The target is proteasome assembly chaperone 3 from Candidatus Bathyarchaeota archaeon.

Target sequence: MSFLERTQEYKGVLFHLRLLTLENAVIAFFYEGEMKLGTLAVSMPMSVEESVSRSSVLLGGRYMVASRILSERLSAHYRKMSLVSFHSTHPEAEALRIYTGILNDLIQSSN

Starting nanobody, numbered sequentially along the chain: EVQLVESGGGLVKPGGSLRLSCAASGFTISGNFLFWFRQAPGKEREFVSAILGPDLILYADSVKGRFTISRDNAKNSLYLQMNSLRAEDTAVYYCVTILPRGGRPYAYWGQGTLVTVSS

Predicted structure:
């Protein structure tokens, strides 16, 4: 079991992604500085209900929308249940943009 | 049906120890995310510890080095060993897992067990 890691600097701050793929799940930690837990969201790879979200927030805060977005993207890409920890000291939209870029780079380089 | 039943809470003096247990039924704890959360009176629920995979265990900074999460797959049970307890550890402690229900992730919570740390 090993982590895939990516880091990107933005305005002097290091933004990190650590991703772990398990047989039945994918886990991603998005954080600044030292690894820590933030807003926690989970997603299933598919919804059997057309109009209902396939993700849920377990531990909320300021980043509920962003964490759901990333968990749904991870779950869809890996076709597994996802768990996302989203930590930031930046506005939600800005942090989401940076973290989405990091995730996209990791996914594209892993294909 | 999925059930999580916590036990082992009680009154303990600062510096003391307690071991919490969580008996799971209706699913196998092996291969699933397992959490301890807690909620103190008048405060928001907070993360304590988690087992997220075979070699992935996490702790909140406030409990790291004092609390140890473990599991016994044969007994289908999750544990939290709490050492060097402090007044600020006083809370109801919850065992939590996540399972799919109708294509959605649902968090299943136990009823909680009260830990009181008082002189």
């Amino acid at each position: 079991m090993s982590f895939l890691e990516r880091t990107q600097e933005y305005k002097g701050v290091l933004f990190h992604l650590r991703l772990l793929t398990l047989e039945n799940a994918v886990i991603a930690f998005f954080y600044e500085g030292e690894m820590k837990l933030g807003t926690l969201a989970v997603s299933m790879p598919m919804s059997v209900e057309e109009s209902v979200s396939r993700s849920s927030v377990l531990l909320g805060g300021r980043y509920m929308v962003a964490s759901r977005i990333l968990s749904e993207r991870l779950s869809a890409h890996y076709r597994k249940m996802s768990l996302v920890s989203f930590h930031s000291t930046h506005p939600e939209a800005e942090a989401l943009r940076i973290y989405t870029g990091i995730l996209n780079d990791l996914i594209q380089s892993s294909n | 049906e999925v059930q999580l039943v916590e036990s082992g809470g009680g009154l303990v003096k600062p510096g003391g120890s307690l071991r919490l247990s969580c008996a799971a039924s209706g699913f196998t704890i092996s291969g699933n995310f397992l959490f301890w959360f807690r909620q103190a009176p008048g405060k928001e629920r907070e993360f304590v510890s988690a087992i997220l995979g075979p070699d992935l265990i996490l702790y909140a900074d406030s409990v790291k080095g004092r609390f140890t999460i473990s599991r016994d797959n044969a007994k289908n049970s999750l544990y939290l060993q709490m050492n060097s307890l402090r007044a600020e550890d006083t809370a109801v402690y919850y065992c939590v897992t996540i399972l799919p229900r109708g294509g959605r992730p649902y968090a299943y919570w136990g009823q909680g067990t009260l830990v009181t740390v008082s002189s």

All structures and outcomes here are computed predictions, and none has been measured.

The first mutant changes the binder's isoleucine 98 to valine and arginine 104 to glycine, both in CDR3. Ile98 rests on target Val42 and Leu58, while Arg104 grazes target Met44, Val52 and Ser53. Once these edits are made, the predicted interaction is strengthened, and this becomes the working design. Val98 keeps both partners, framework Phe37 reaches target Leu58, and binder Pro105 gains target Ser43. Less bulk may let the binder settle closer.

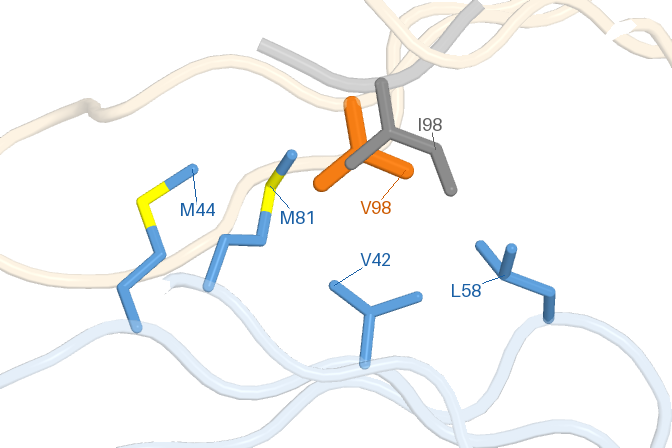
Isoleucine 98 to valine, with the old side chain gray, the new one orange, and target Val42, Met44, Leu58 and Met81 blue. The close-ups each come from a single predicted structure, whose polar contacts are dashed; the discussion ignores those that don't recur across predictions.

Next come phenylalanine 33 to asparagine in CDR1 and proline 100 to glycine in CDR3. Phe33 covers target Ala25, Ile27, Met81 and Leu83, and Pro100 meets target Met44. For this binder, the pair greatly hinders predicted binding. No reliable pose emerges. Losing hydrophobic cover, loosening the loop, or both could be responsible.

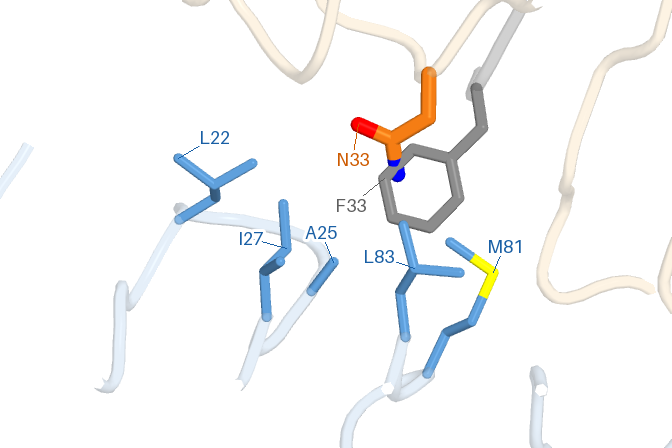
Phenylalanine 33 to asparagine, near target Ala25, Ile27, Met81 and Leu83.

Leucine 58 to tryptophan in CDR2 is paired with glycine 103 to aspartate in CDR3. The leucine touches target Phe29, and the glycine has no steady partner. With these edits, the complex is expected to form far less readily. The binder cannot be placed with confidence, perhaps because tryptophan is too large or aspartate disturbs the loop.

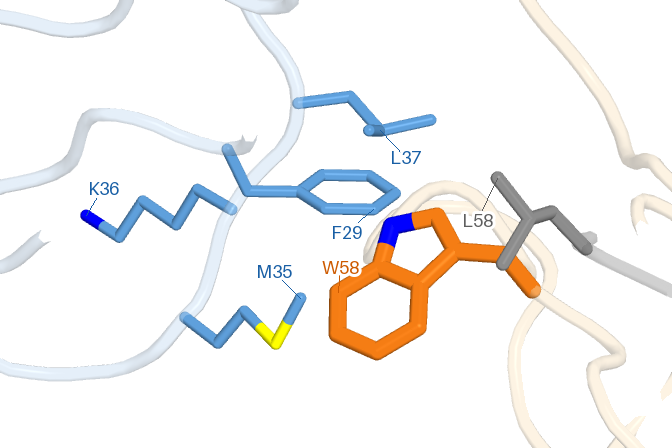
Leucine 58 to tryptophan, near target Phe29, Met35 and Leu37.

Another mutant takes glycine 31 to serine in CDR1 and valine 98 to methionine. Gly31 hydrogen-bonds through its backbone to target Asn24, and Val98 contacts target Val42 and Leu58. This binder is predicted to be much looser than the working design. Ser31 only brushes target Asn24 and Met81, and binder Pro105 loses target Ser56. Met98 keeps both partners, though its length may displace the loop.

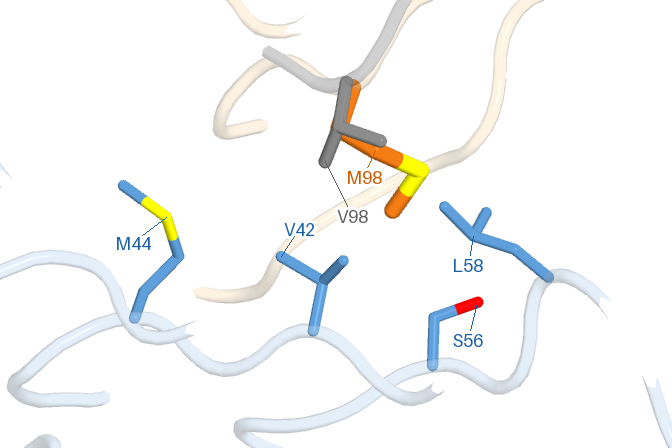
Valine 98 to methionine, near target Val42, Ser56 and Leu58.

Now take phenylalanine 35 to tyrosine in CDR1 and proline 105 to glycine in CDR3. Phe35 sits on target Leu58, and Pro105 spans target Val42 to Met44 and Arg54 to Ser56. The result is a large loss in predicted affinity, with no dependable pose. A buried hydroxyl could be costly, as could removing a well-packed side chain.

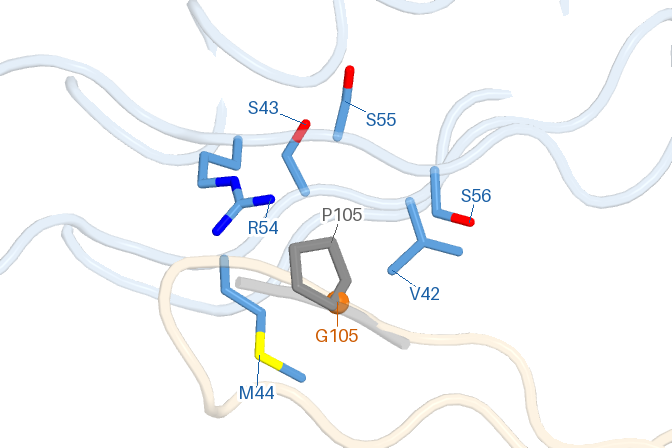
Proline 105 to glycine, overlaid on the earlier pose, near target Val42, Met44 and Ser56.

Proline 100 to phenylalanine comes with glycine 104 to leucine. Both original residues touch target Met44, the glycine only lightly. Next to the working design, this mutant is predicted to bind far worse. Its placement is uncertain, so crowding of CDR3 is only a guess.

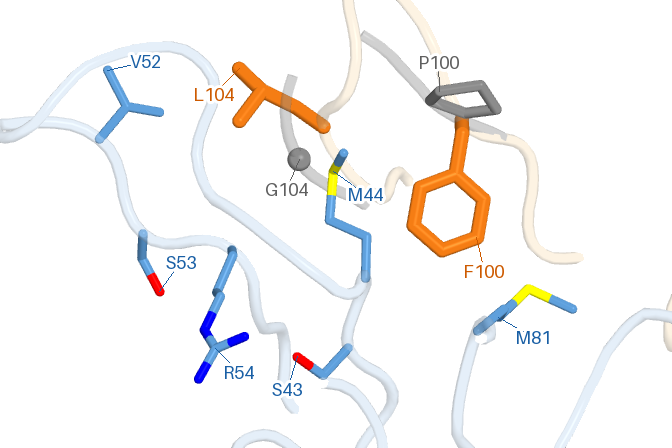
Proline 100 to phenylalanine and glycine 104 to leucine, near target Met44, Val52 and Met81.

Leucine 56 to valine in CDR2 and proline 100 to tryptophan alter residues resting on target Leu20 and Met44, respectively. Once they are made, the modelled interaction is undermined. Val56 keeps its partner and Trp100 adds target Val42, Ser43 and Met81, but binder Gly31 loses its hydrogen bond and binder Pro105 loses target Ser43. The big ring may gain contacts at its neighbours' expense.

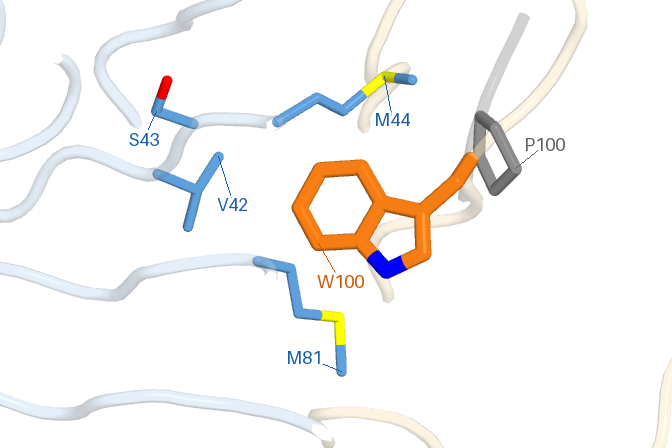
Proline 100 to tryptophan, near target Val42, Ser43, Met44 and Met81.

The next edits are isoleucine 29 to valine in CDR1 and valine 98 to isoleucine. Ile29 makes no lasting contact, while Val98 lies against target Val42 and Leu58. Together they hinder predicted binding. Ile98 retains those partners, but binder Phe37 loses target Leu58 and binder Pro105 loses target Ser56, suggesting that the extra carbon acts as a wedge.

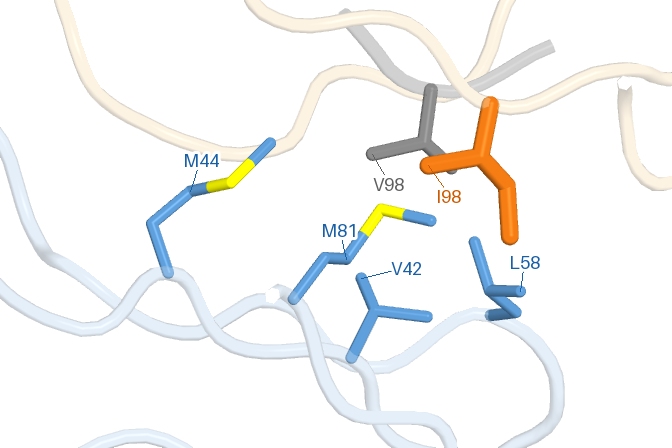
Valine 98 to isoleucine, near target Val42, Met44 and Leu58.

Leucine 58 to valine accompanies leucine 99 to phenylalanine in CDR3. The former leucine contacts target Phe29, and the latter skims target Met44. The complex is now expected to form less readily. Val58 trades target Phe29 for Leu37, Phe99 finds no steady partner, and binder Pro105 loses target Ser56. Valine may be too short to reach the target's ring.

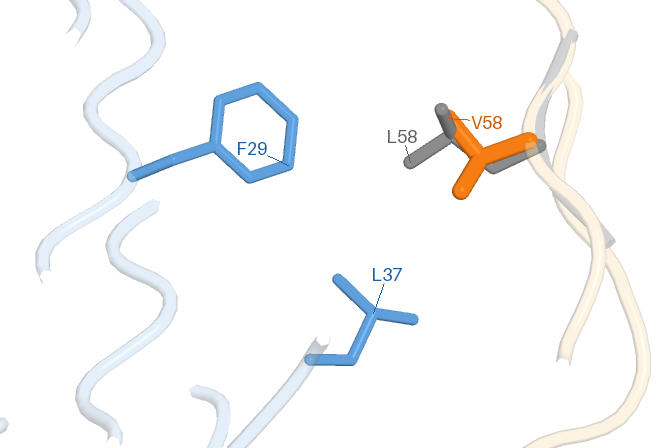
Leucine 58 to valine, near target Phe29 and Leu37.

Consider glycine 31 to tyrosine with leucine 52 to tyrosine in CDR2. Gly31 bonds to target Asn24, and Leu52 nestles against target Ile27 and Leu83. This binder is predicted to be far looser. It has no trustworthy pose, plausibly because one or both rings lack room.

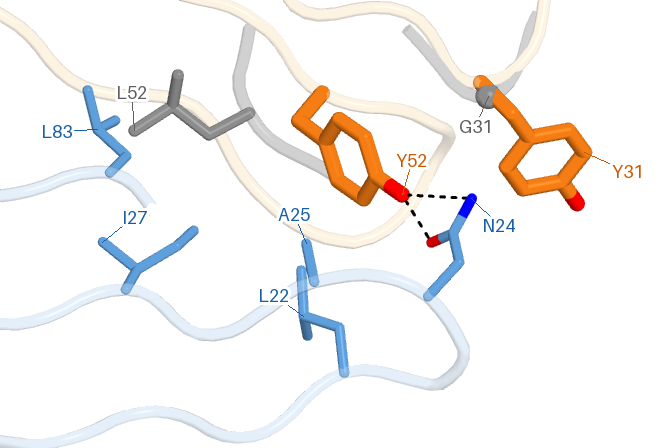
Leucine 52 to tyrosine and glycine 31 to tyrosine, near target Asn24, Ile27 and Leu83.

Phenylalanine 35 to tyrosine returns with leucine 99 to tryptophan. Phe35 leans on target Leu58, and Leu99 just reaches target Met44. Computed affinity falls sharply, and no convincing complex appears. Both Tyr35 mutants fare this way, which casts suspicion on the hydroxyl, although neither isolates it.

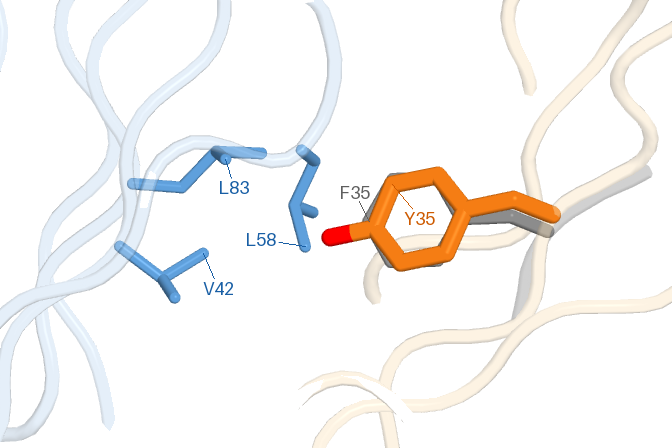
Phenylalanine 35 to tyrosine, near target Val42, Leu58 and Leu83.

Leucine 58 to phenylalanine joins valine 98 to isoleucine. The leucine meets target Phe29, and the valine meets target Val42 and Leu58. Compared with the working design, the mutant is predicted to bind worse. Phe58 adds target Met35 and Leu37, and binder Asp61 forms a salt bridge with target Lys36. However, binder Phe37, Leu52 and Pro105 lose target Leu58, Ile27 and Ser56, respectively, partly echoing the previous Ile98 mutant.

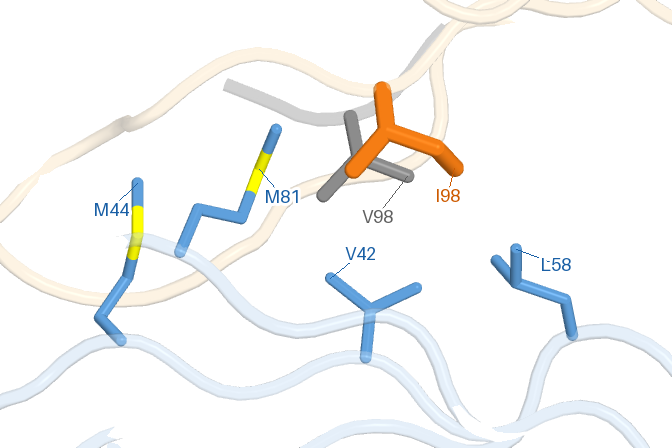
Valine 98 to isoleucine, beside target Val42, Leu58 and Met81.

Proline 100 to leucine and glycine 104 to leucine again replace two neighbours of target Met44. With both made, the predicted interaction is severely undermined. No clear pose remains. The loop may depend on proline's stiffness or accommodate Leu104 poorly.

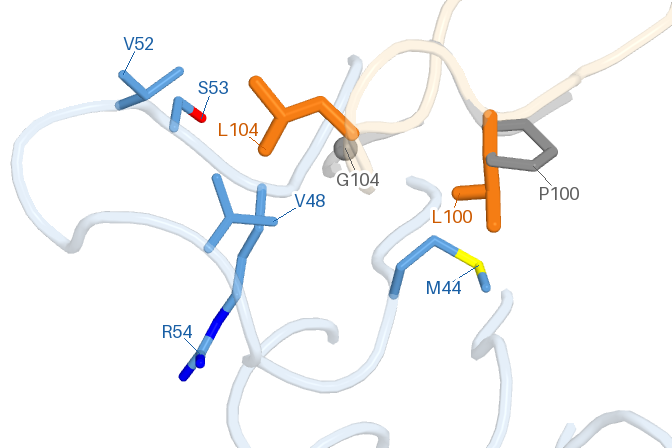
Glycine 104 to leucine and proline 100 to leucine, near target Met44, Val48 and Val52.

Also in CDR3 are proline 100 to tyrosine and glycine 102 to tyrosine. Pro100 contacts target Met44, while Gly102 has no regular partner. These edits hinder modelled binding. Tyr100 adds target Met81, Tyr102 grazes target Val52, and binder Phe33 gains target Val42. Yet binder Gly31 loses its hydrogen bond and binder Phe37 loses target Leu58. As with Trp100, bulk seems to shift the binder.

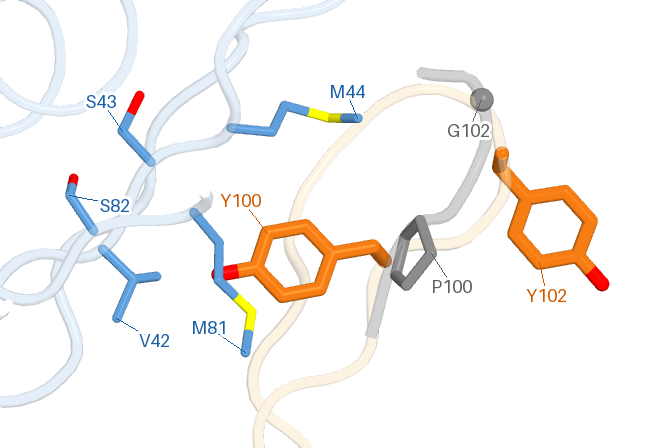
Proline 100 to tyrosine and glycine 102 to tyrosine, near target Val42, Met44 and Met81.

Leucine 58 to phenylalanine is now paired with glycine 104 to arginine. The leucine rests on target Phe29, and the glycine brushes target Met44. The complex is expected to form less readily. Phe58 adds target Leu37, and Arg104 hydrogen-bonds to the backbone of target Ser53, so the contacts do not explain the decline.

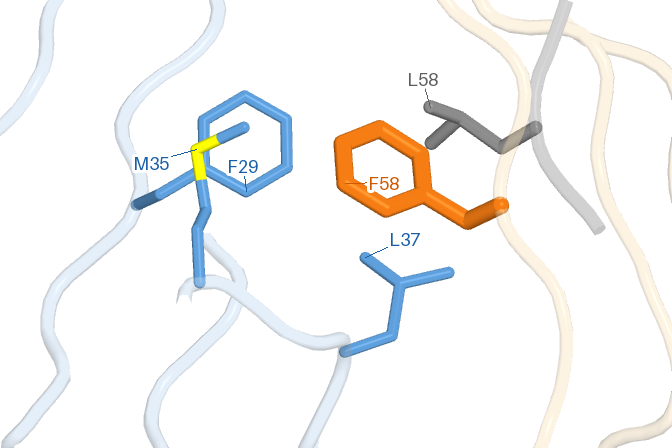
Leucine 58 to phenylalanine, near target Phe29, Met35 and Leu37.

Glycine 53 to threonine in CDR2 comes with proline 105 to alanine. Gly53 skims target Leu22, and Pro105 lies across target Val42 to Met44 and Arg54 to Ser56. This binder is predicted to be tighter and becomes the working design. Thr53 packs against target Leu22. Ala105 keeps target Val42 and Ser43, and its backbone hydrogen-bonds to target Ser56 and the backbone of target Arg54. Unlike proline, alanine has a backbone NH to donate, though either edit could supply the gain.

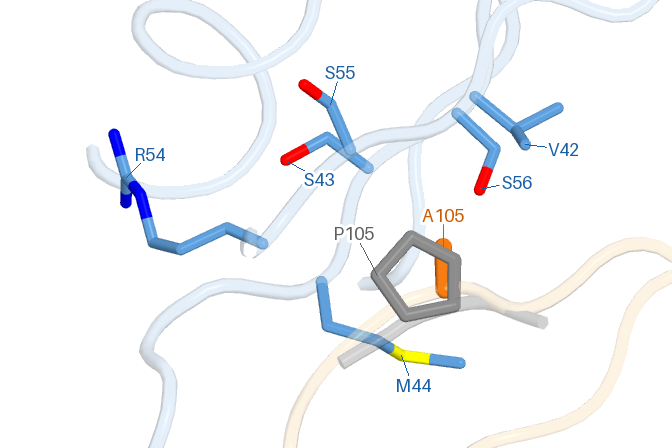
Proline 105 to alanine, near target Val42, Ser43, Arg54 and Ser56.

Glycine 104 to arginine is then combined with alanine 107 to isoleucine in CDR3. Gly104 lightly touches target Met44, Met46 and Val52 to Arg54, and Ala107 grazes target Ser56 and Leu58. The result is a gain in predicted affinity, and both edits stay. Arg104 lies on target Val48 and Val52, and Ile107 presses on target Ser56 and Leu58. Binder Ala105 gains target Met44 but loses Ser43 and the Arg54 bond, while binder Phe33 loses target Ala25. Fuller nonpolar packing probably outweighs those losses.

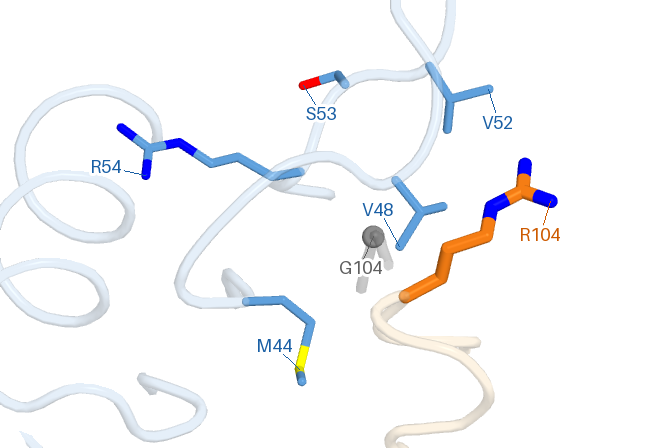
Glycine 104 to arginine, near target Met44, Val48 and Val52.

This is the best design overall, predicted to bind far better than the start. It carries Thr53, Val98, Ala105 and Ile107, with the original Arg104 restored.

Final sequence: EVQLVESGGGLVKPGGSLRLSCAASGFTISGNFLFWFRQAPGKEREFVSAILTPDLILYADSVKGRFTISRDNAKNSLYLQMNSLRAEDTAVYYCVTVLPRGGRAYIYWGQGTLVTVSS

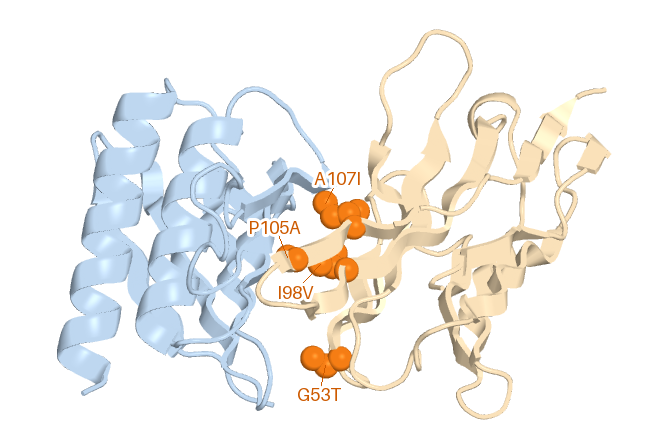
The final complex, with the target pale blue, the binder pale orange, and side chains that differ from the start as orange spheres.

The predictions favor closely fitted hydrophobic cover over this target's strands. Binder Phe33 and Leu52 cover target Ile27 and Leu83, binder Leu56 and Leu58 meet target Phe29, and framework Phe47 meets target Leu37. Binder Phe35, Phe37, Val98 and Ile107 surround target Leu58. Elsewhere on the binder, they favor glycine at 31, proline at 100, and modest side chains at 53 and 105, while the value of Arg104 appears to depend on context.

Since all edits came in pairs, individual preferences remain inferences. The predictions argue against a polar residue at binder position 33, tyrosine at 35 or 52, aromatics at 58 or 99, and extra bulk at 98 or 100, even when a larger side chain adds contacts.